Biochemist: The site on this bacterial SCP2 domain-containing protein is helical and mixes greasy side chains with lysine and arginine. How does a nanobody cover the hydrocarbon without stranding those charges?

Target: MALSFPSLEWVEEFKRQINSSEGYKKAGATWTAGPVALIISAKPEIGLNEDWGIWLDLHQGICRDAKRVSFEEAQKAPFCITGGYARWKQVIKKELGPVKGMMQGKLRLKGDLPTIVRYIKASQELVECTTRIETKFLDE

Starting nanobody, numbered sequentially along the chain: EVQLQASGGGLVQAGGSLRLSCAASRSLSSLIWLGWYRQAPGKQRELVASIFEGIIFNYPDSVKGRFAISRDNAENTVYLQMNSLKPEDTAVYYCNTITYGGAQFWGQGTQVTVSS

The predicted pose of the binder on its target:
Amino acid sequence: MALSFPSLEWVEEFKRQINSSEGYKKAGATWTAGPVALIISAKPEIGLNEDWGIWLDLHQGICRDAKRVSFEEAQKAPFCITGGYARWKQVIKKELGPVKGMMQGKLRLKGDLPTIVRYIKASQELVECTTRIETKFLDE
Amino acid sequence: EVQLQASGGGLVQAGGSLRLSCAASRSLSSLIWLGWYRQAPGKQRELVASIFEGIIFNYPDSVKGRFAISRDNAENTVYLQMNSLKPEDTAVYYCNTITYGGAQFWGQGTQVTVSS
Repeated sequence: MALSFPSLEWVEEFKRQINSSEGYKKAGATWTAGPVALIISAKPEIGLNEDWGIWLDLHQGICRDAKRVSFEEAQKAPFCITGGYARWKQVIKKELGPVKGMMQGKLRLKGDLPTIVRYIKASQELVECTTRIETKFLDE
Repeated sequence: EVQLQASGGGLVQAGGSLRLSCAASRSLSSLIWLGWYRQAPGKQRELVASIFEGIIFNYPDSVKGRFAISRDNAENTVYLQMNSLKPEDTAVYYCNTITYGGAQFWGQGTQVTVSS
């Protein structure tokens, strides 16, 4: 059964996919720079009435926890990436590389971009993990 | 291993221009990231311009429209053209690269001083 993006079920499945990915385990093996937060900006016209934050506690190739957080909590992560629903949908569909999206202003990064570029393979593996989630988008 | 040699700094009056150069010991096409950073006394190092996968980005807003990054692949050299310089632009400027494997290398800094 398809999982709505975003939802608590989608985030839990994302954690499962990350932790079963040999590609992410290898590419993220040296990551110790802290949690990564993702914010989907509110879009009431599709039923997303508040900003929706995803907290990924990534550490050395493992996602130790994945949970919903508020906008304020997400801002406390050393890396926080914010974008509209359509932009995140493009990322999940592999139509927008997340690093390129940040550099083009399609996604907004709070954090050190060159550190993310050093882990470009890990970010690519995280996107691959999202493609393995059977996803229902709110605007379809 | 990538060695980077930054040069072209100096003293310039406000409103003036400088061009910084950064020579790389390796072909620029083997590098996913080419960046210029600056660090003013007592401040954190900040990115001012970059090239990612051949696409040019100028960041942050404080230098937008005034600074331009470019490259010469034949000379393995990255440039930072700095126009309309302000005293706030005074800093040590560093060039930086990242390989496709994620390894990061830094050049030595070059001082830019903008007098009013």

Structural biologist: Every structure and binding effect here is a computational prediction, not a measurement. Initially, the nanobody's I32, W33 and F52 cover target V99, M103, L113, V117 and I120, with I55, F57, I98 and Q104 also in contact. Each step alters the parent, the best nanobody so far.

Biochemist: Would F52L+F57Y, in CDR2, be predicted to bind less well than the parent?

Structural biologist: Yes, far less well. F52 rests on target V99, M103 and V117, and F57 on target M103 and Q104. Losing one ring and adding a hydroxyl to the other leaves no reliable pose.

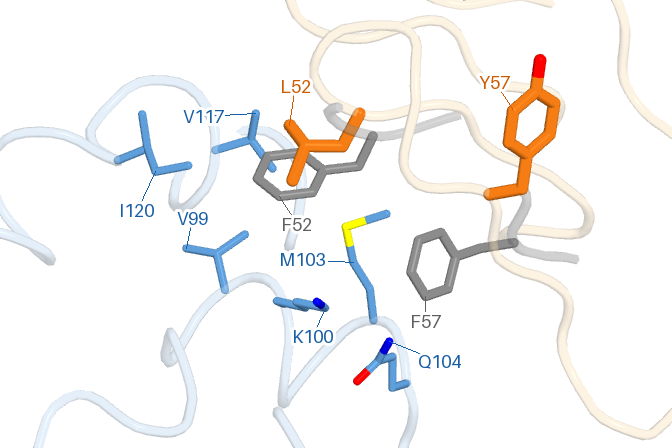
F52L+F57Y by target V99, M103, Q104 and V117, with old side chains gray, new ones orange and target residues blue. Dashes in these pictures mark polar contacts in a single prediction; a bond that most other predictions lack is treated as absent in the text.

Biochemist: Your verdict on F57W+I98F: a predicted help, hindrance or neither?

Structural biologist: A large hindrance. I98, in CDR3, lies against target P114, V117 and R118. Both replacements are bulkier and might crowd the interface, but the placement is too uncertain to tell.

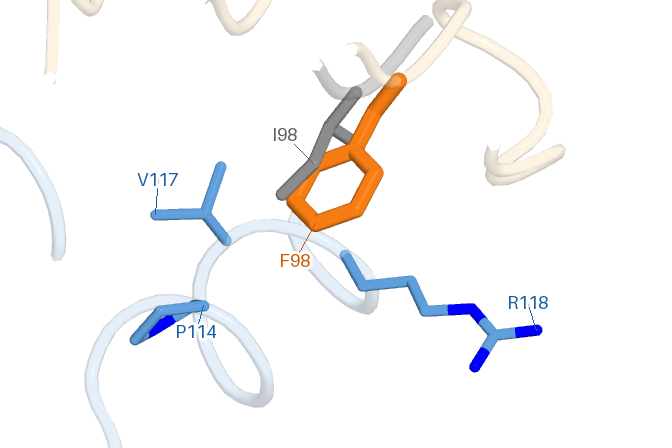
I98F with target P114, V117 and R118.

Biochemist: After Y100W+G102Q, in CDR3, does predicted binding go down?

Structural biologist: Yes, it goes down. Y100 only grazes target I120 and K121, and G102 grazes R118. The variant has no dependable pose, which such light contacts hardly explain.

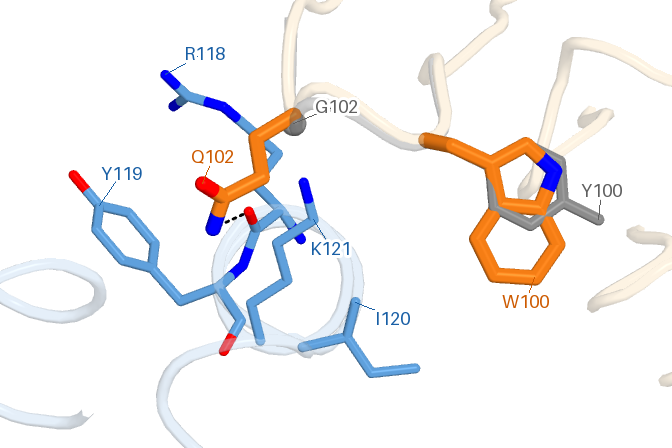
Y100W+G102Q with target R118, I120 and K121.

Biochemist: Is I32M+G102D a predicted upgrade?

Structural biologist: No, a steep downgrade. I32, in CDR1, sits on target I120. Methionine is more flexible, and aspartate could in principle pair with target R118, but no convincing complex emerges.

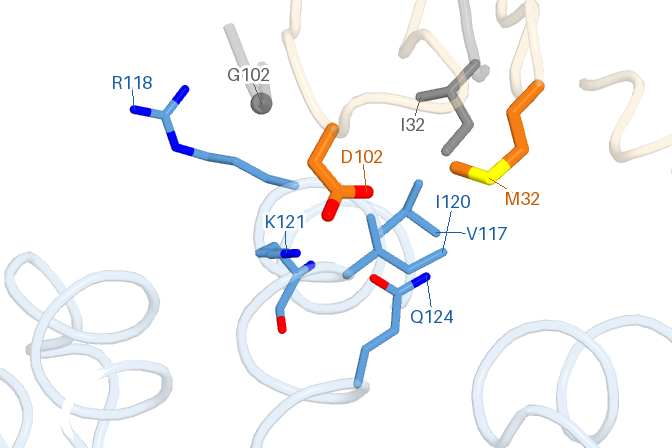
I32M+G102D with target R118, I120 and K121.

Biochemist: Rate I98E+Y100R in the model: helps, hurts or neutral?

Structural biologist: Hurts badly, leaving the pose unresolved. Glutamate brings charge where I98 covers target P114 and V117, plausibly a costly burial, though arginine's share is unknown.

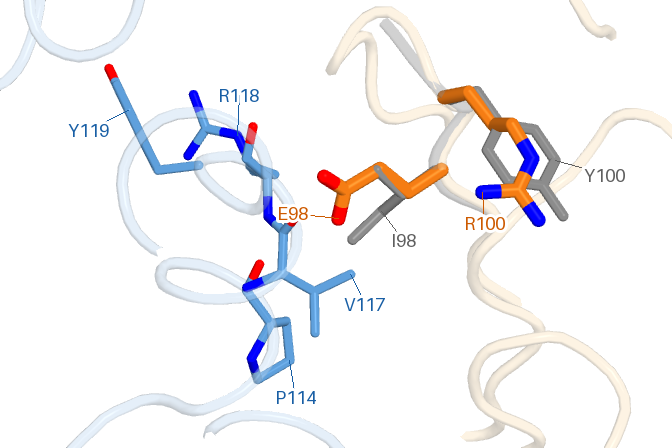
I98E+Y100R laid onto the parent's pose, with target P114, V117 and R118.

Biochemist: Would F52Y+G102S be expected to bind less well?

Structural biologist: Yes, much less well, with no trustworthy pose. A hydroxyl may suit the greasy surface at target V99, M103 and V117 poorly, or serine may restrict a loop that needs glycine.

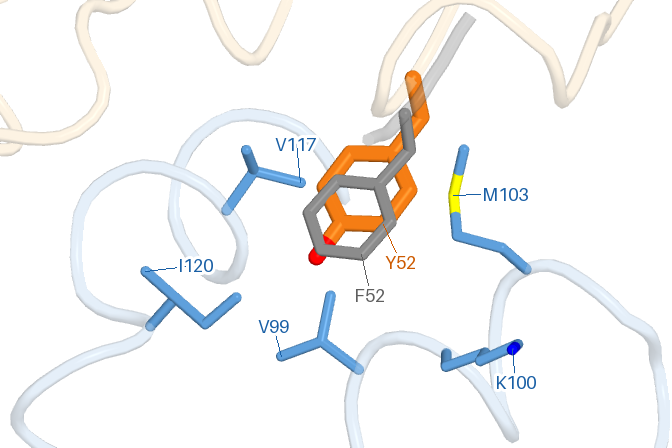
F52Y with target V99, M103 and V117.

Biochemist: What is the predicted verdict on S50Q+I98Q?

Structural biologist: A major hindrance. S50, in CDR2, just brushes target M103, and I98 covers P114 and V117. Two amides may be awkward beside this nonpolar surface, but the model finds no firm placement.

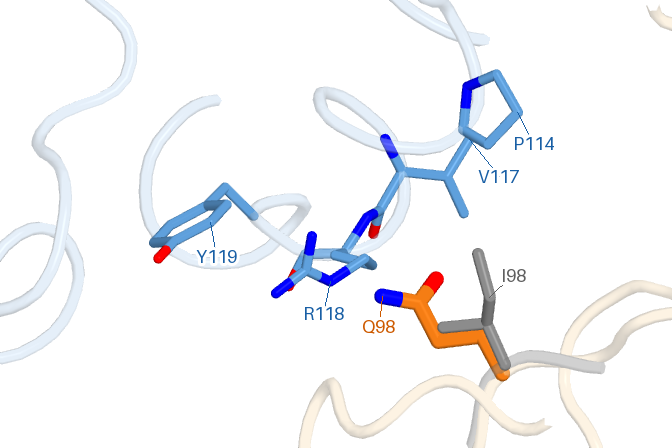
I98Q laid onto the parent's pose, with target P114, V117 and R118.

Biochemist: Does computed binding fall after I56F+N58K, in CDR2?

Structural biologist: No, it rises, and this becomes the parent. Neither old residue touches the target steadily. Now F56 lies against target K100, M103 and Q104, and K58 against M103. The ring and lysine's hydrocarbon stem probably extend the cover over that methionine, though the credit cannot be divided.

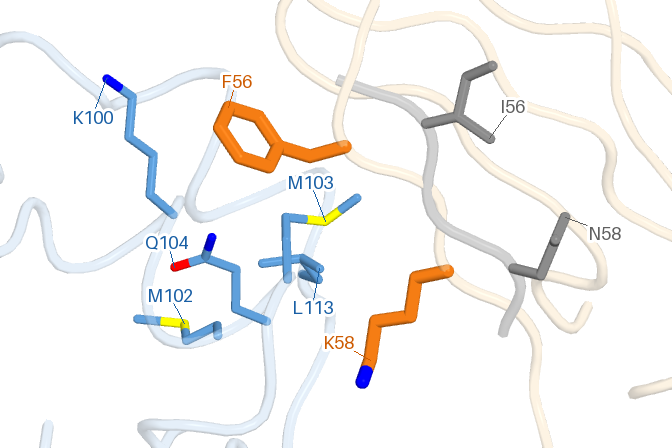
I56F+N58K with target K100, M103 and Q104.

Biochemist: Is F52M+Q104W, the latter in the nanobody's CDR3, an expected upgrade?

Structural biologist: No, a severe downgrade. F52 spans target V99, M103, V117 and I120, while the nanobody's Q104 leans on target R118. With a flexible chain for the ring and an indole for the amide, no credible pose remains.

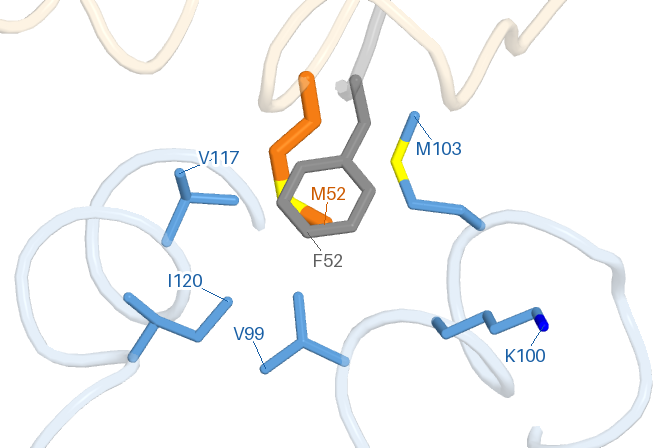
F52M with target V99, M103, V117 and I120.

Biochemist: How does F57T+Y100R rate in the prediction?

Structural biologist: It helps, and both changes carry forward. F57 by now only skims target M103, as does T57. R100 brushes target I120 and K121, where Y100 brushes K121, and framework Y37 loses its contact with target P114. These contacts don't explain the gain.

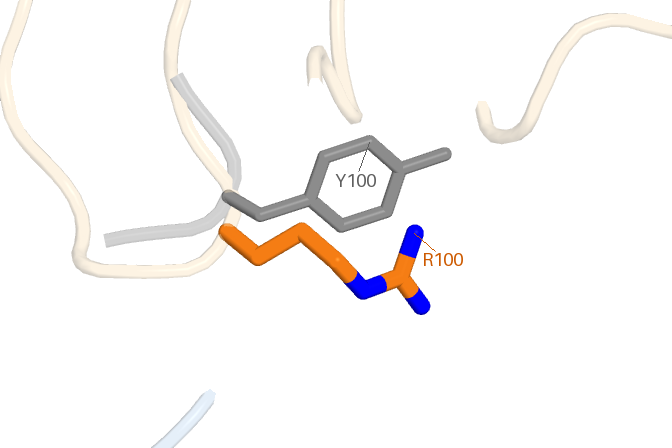
Y100R, with no target residue close enough to be drawn.

Biochemist: Would F56T+R100Y be predicted to bind less well?

Structural biologist: No, about as well, so the parent stays. T56 keeps target M103 but gives up K100 and Q104, and tyrosine grazes I120 and K121 as arginine does. The ring at 56 seems dispensable here, unless the changes offset each other.

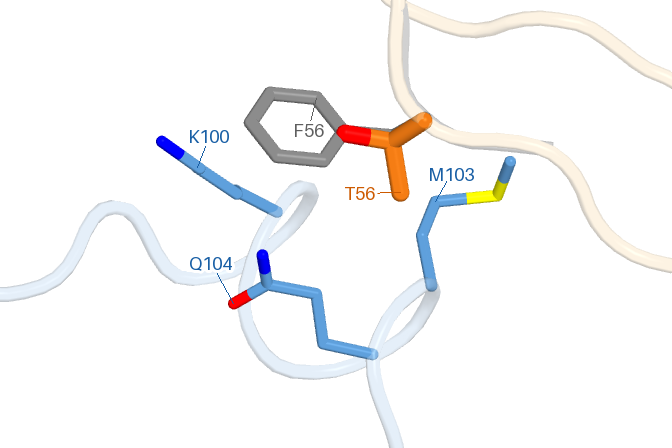
F56T with target K100, M103 and Q104.

Biochemist: Is F56Y+T57G a modelled help or hindrance?

Structural biologist: Neither, really, and the parent stands. Y56 and G57 merely skim target M103. The nanobody's K58 loses target M103 and F52 loses K100, while I32 gains V117 and I55 gains K100, perhaps an even trade.

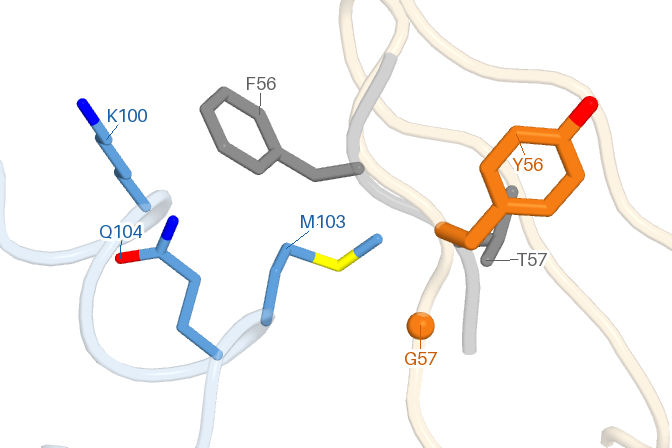
F56Y+T57G with target K100, M103 and Q104.

Biochemist: After F52Y+K58N, does expected binding drop?

Structural biologist: Yes, it drops. Y52 retains target V99, M103 and V117 but loses K100, and the shorter N58 has no steady hold on M103. Either loss could contribute.

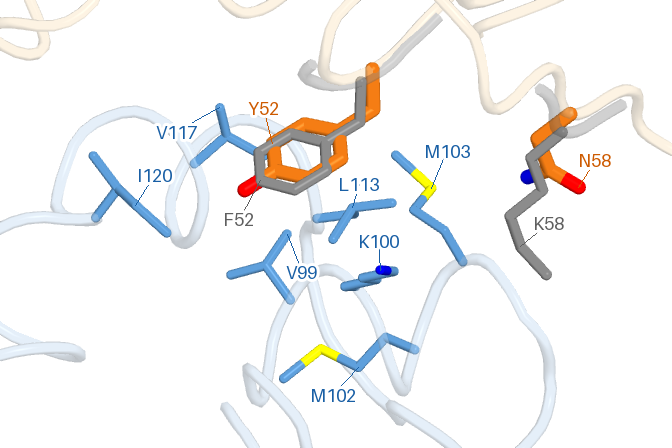
F52Y+K58N with target V99, K100, M103 and V117.

Biochemist: Does F52Q+I98M compute as an upgrade?

Structural biologist: No, a big downgrade, and the nanobody docks differently. Q52 leaves the target's V99, K100, M103 and V117 to graze L109 and L113, while M98 keeps P114 and V117 but trades R118 for L113. A polar amide is probably a poor substitute for the ring.

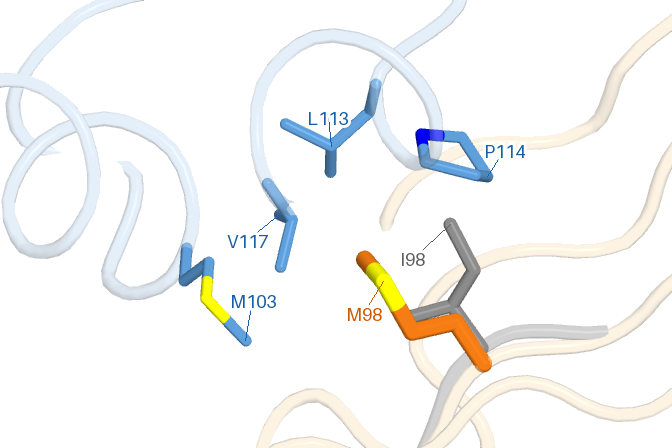
I98M with target L113, P114 and V117, the old binder laid onto the new pose.

Biochemist: Rate the predicted effect of F52L+K58W.

Structural biologist: It hurts greatly. L52 still meets target V99, M103 and V117, losing K100, and W58 meets M103 as lysine does. So small a difference in contacts doesn't account for the drop; side-chain shape may matter.

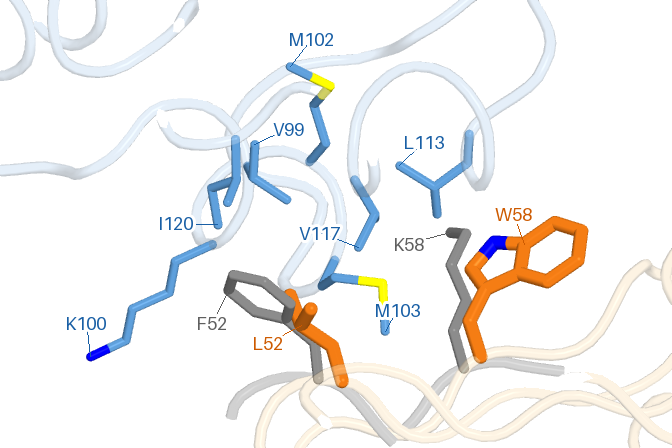
F52L+K58W with target V99, K100, M103 and V117.

Biochemist: Would F52V+G102Y bind less well in the model?

Structural biologist: Yes, far less well, without a settled pose. Valine is probably too short to span target V99, K100, M103 and V117, and tyrosine adds bulk where glycine just reaches target R118.

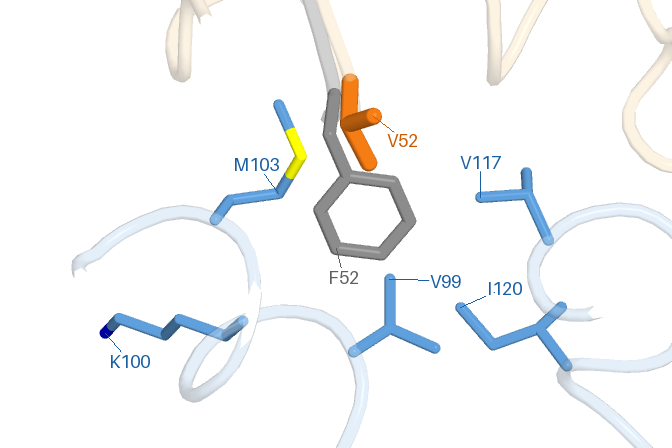
F52V with target V99, K100, M103 and V117.

Biochemist: Your verdict on S50K+F56V, as predicted?

Structural biologist: A serious hindrance, with no reliable placement. Valine removes the ring from target K100, M103 and Q104, but threonine is tolerated there in another pairing, so I suspect the long, charged K50 beside target M103.

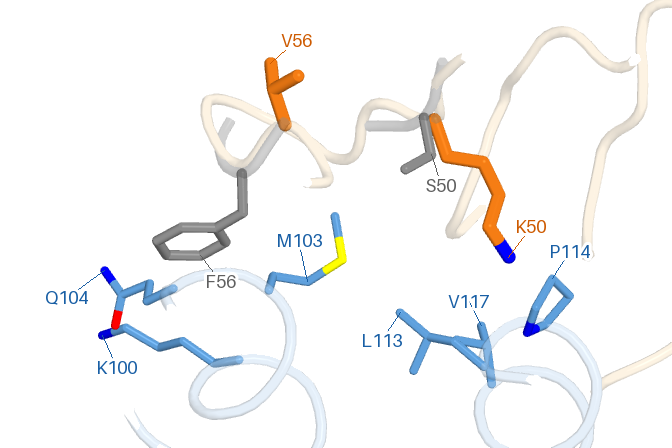
S50K+F56V laid onto the parent's pose, with target K100, M103 and Q104.

Biochemist: Does predicted binding go down after L31F+G101D, in CDR1 and CDR3?

Structural biologist: No, it goes up, and both are kept. G101 only brushes target K121, whereas D101 forms a salt bridge with it. Neither L31 nor F31 touches the target steadily, so the charge pair is the likelier cause, though it is not tested alone.

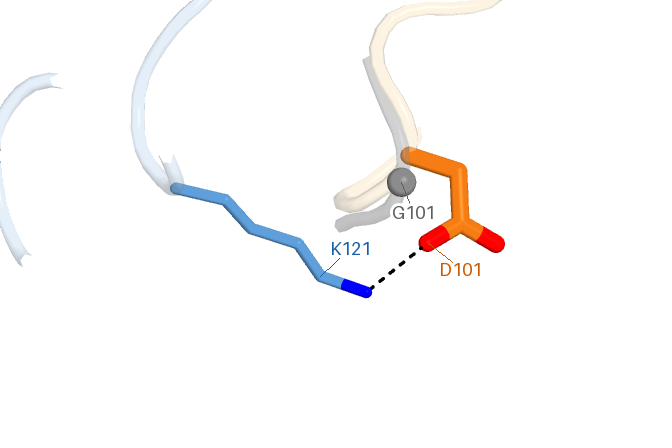
G101D with target K121.

Biochemist: Which design comes out best overall?

Structural biologist: That one, carrying L31F+I56F+F57T+N58K+Y100R+G101D. It is predicted to bind far better than the start, with moderate confidence in the interface.

Final nanobody: EVQLQASGGGLVQAGGSLRLSCAASRSLSSFIWLGWYRQAPGKQRELVASIFEGIFTKYPDSVKGRFAISRDNAENTVYLQMNSLKPEDTAVYYCNTITRDGAQFWGQGTQVTVSS

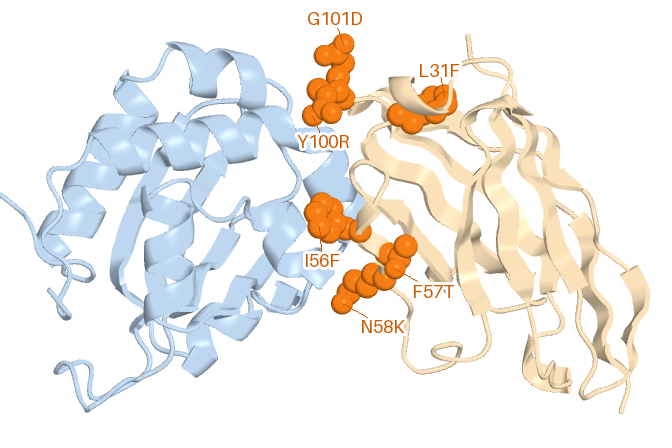
The final complex, target pale blue and nanobody pale orange, with side chains that differ from the start as orange spheres.

Biochemist: So what does this target want from a binder?

Structural biologist: The predictions favor a nonpolar core: the nanobody's W33 and F52 over target M103 and V117, I32 on I120, Y37 on P114, and I98 across P114, V117 and R118. Around it, they favor F56 and K58 against target M103, the nanobody's Q104 against R118, and an acid at 101 facing K121. Nanobody positions 56, 57 and 100 accept some variety.

They argue against replacing F52 or I98, even with other hydrophobic residues, and against enlarging S50 or G102. Every variant doing so fares worse, though always with a second change, so each warning is an inference.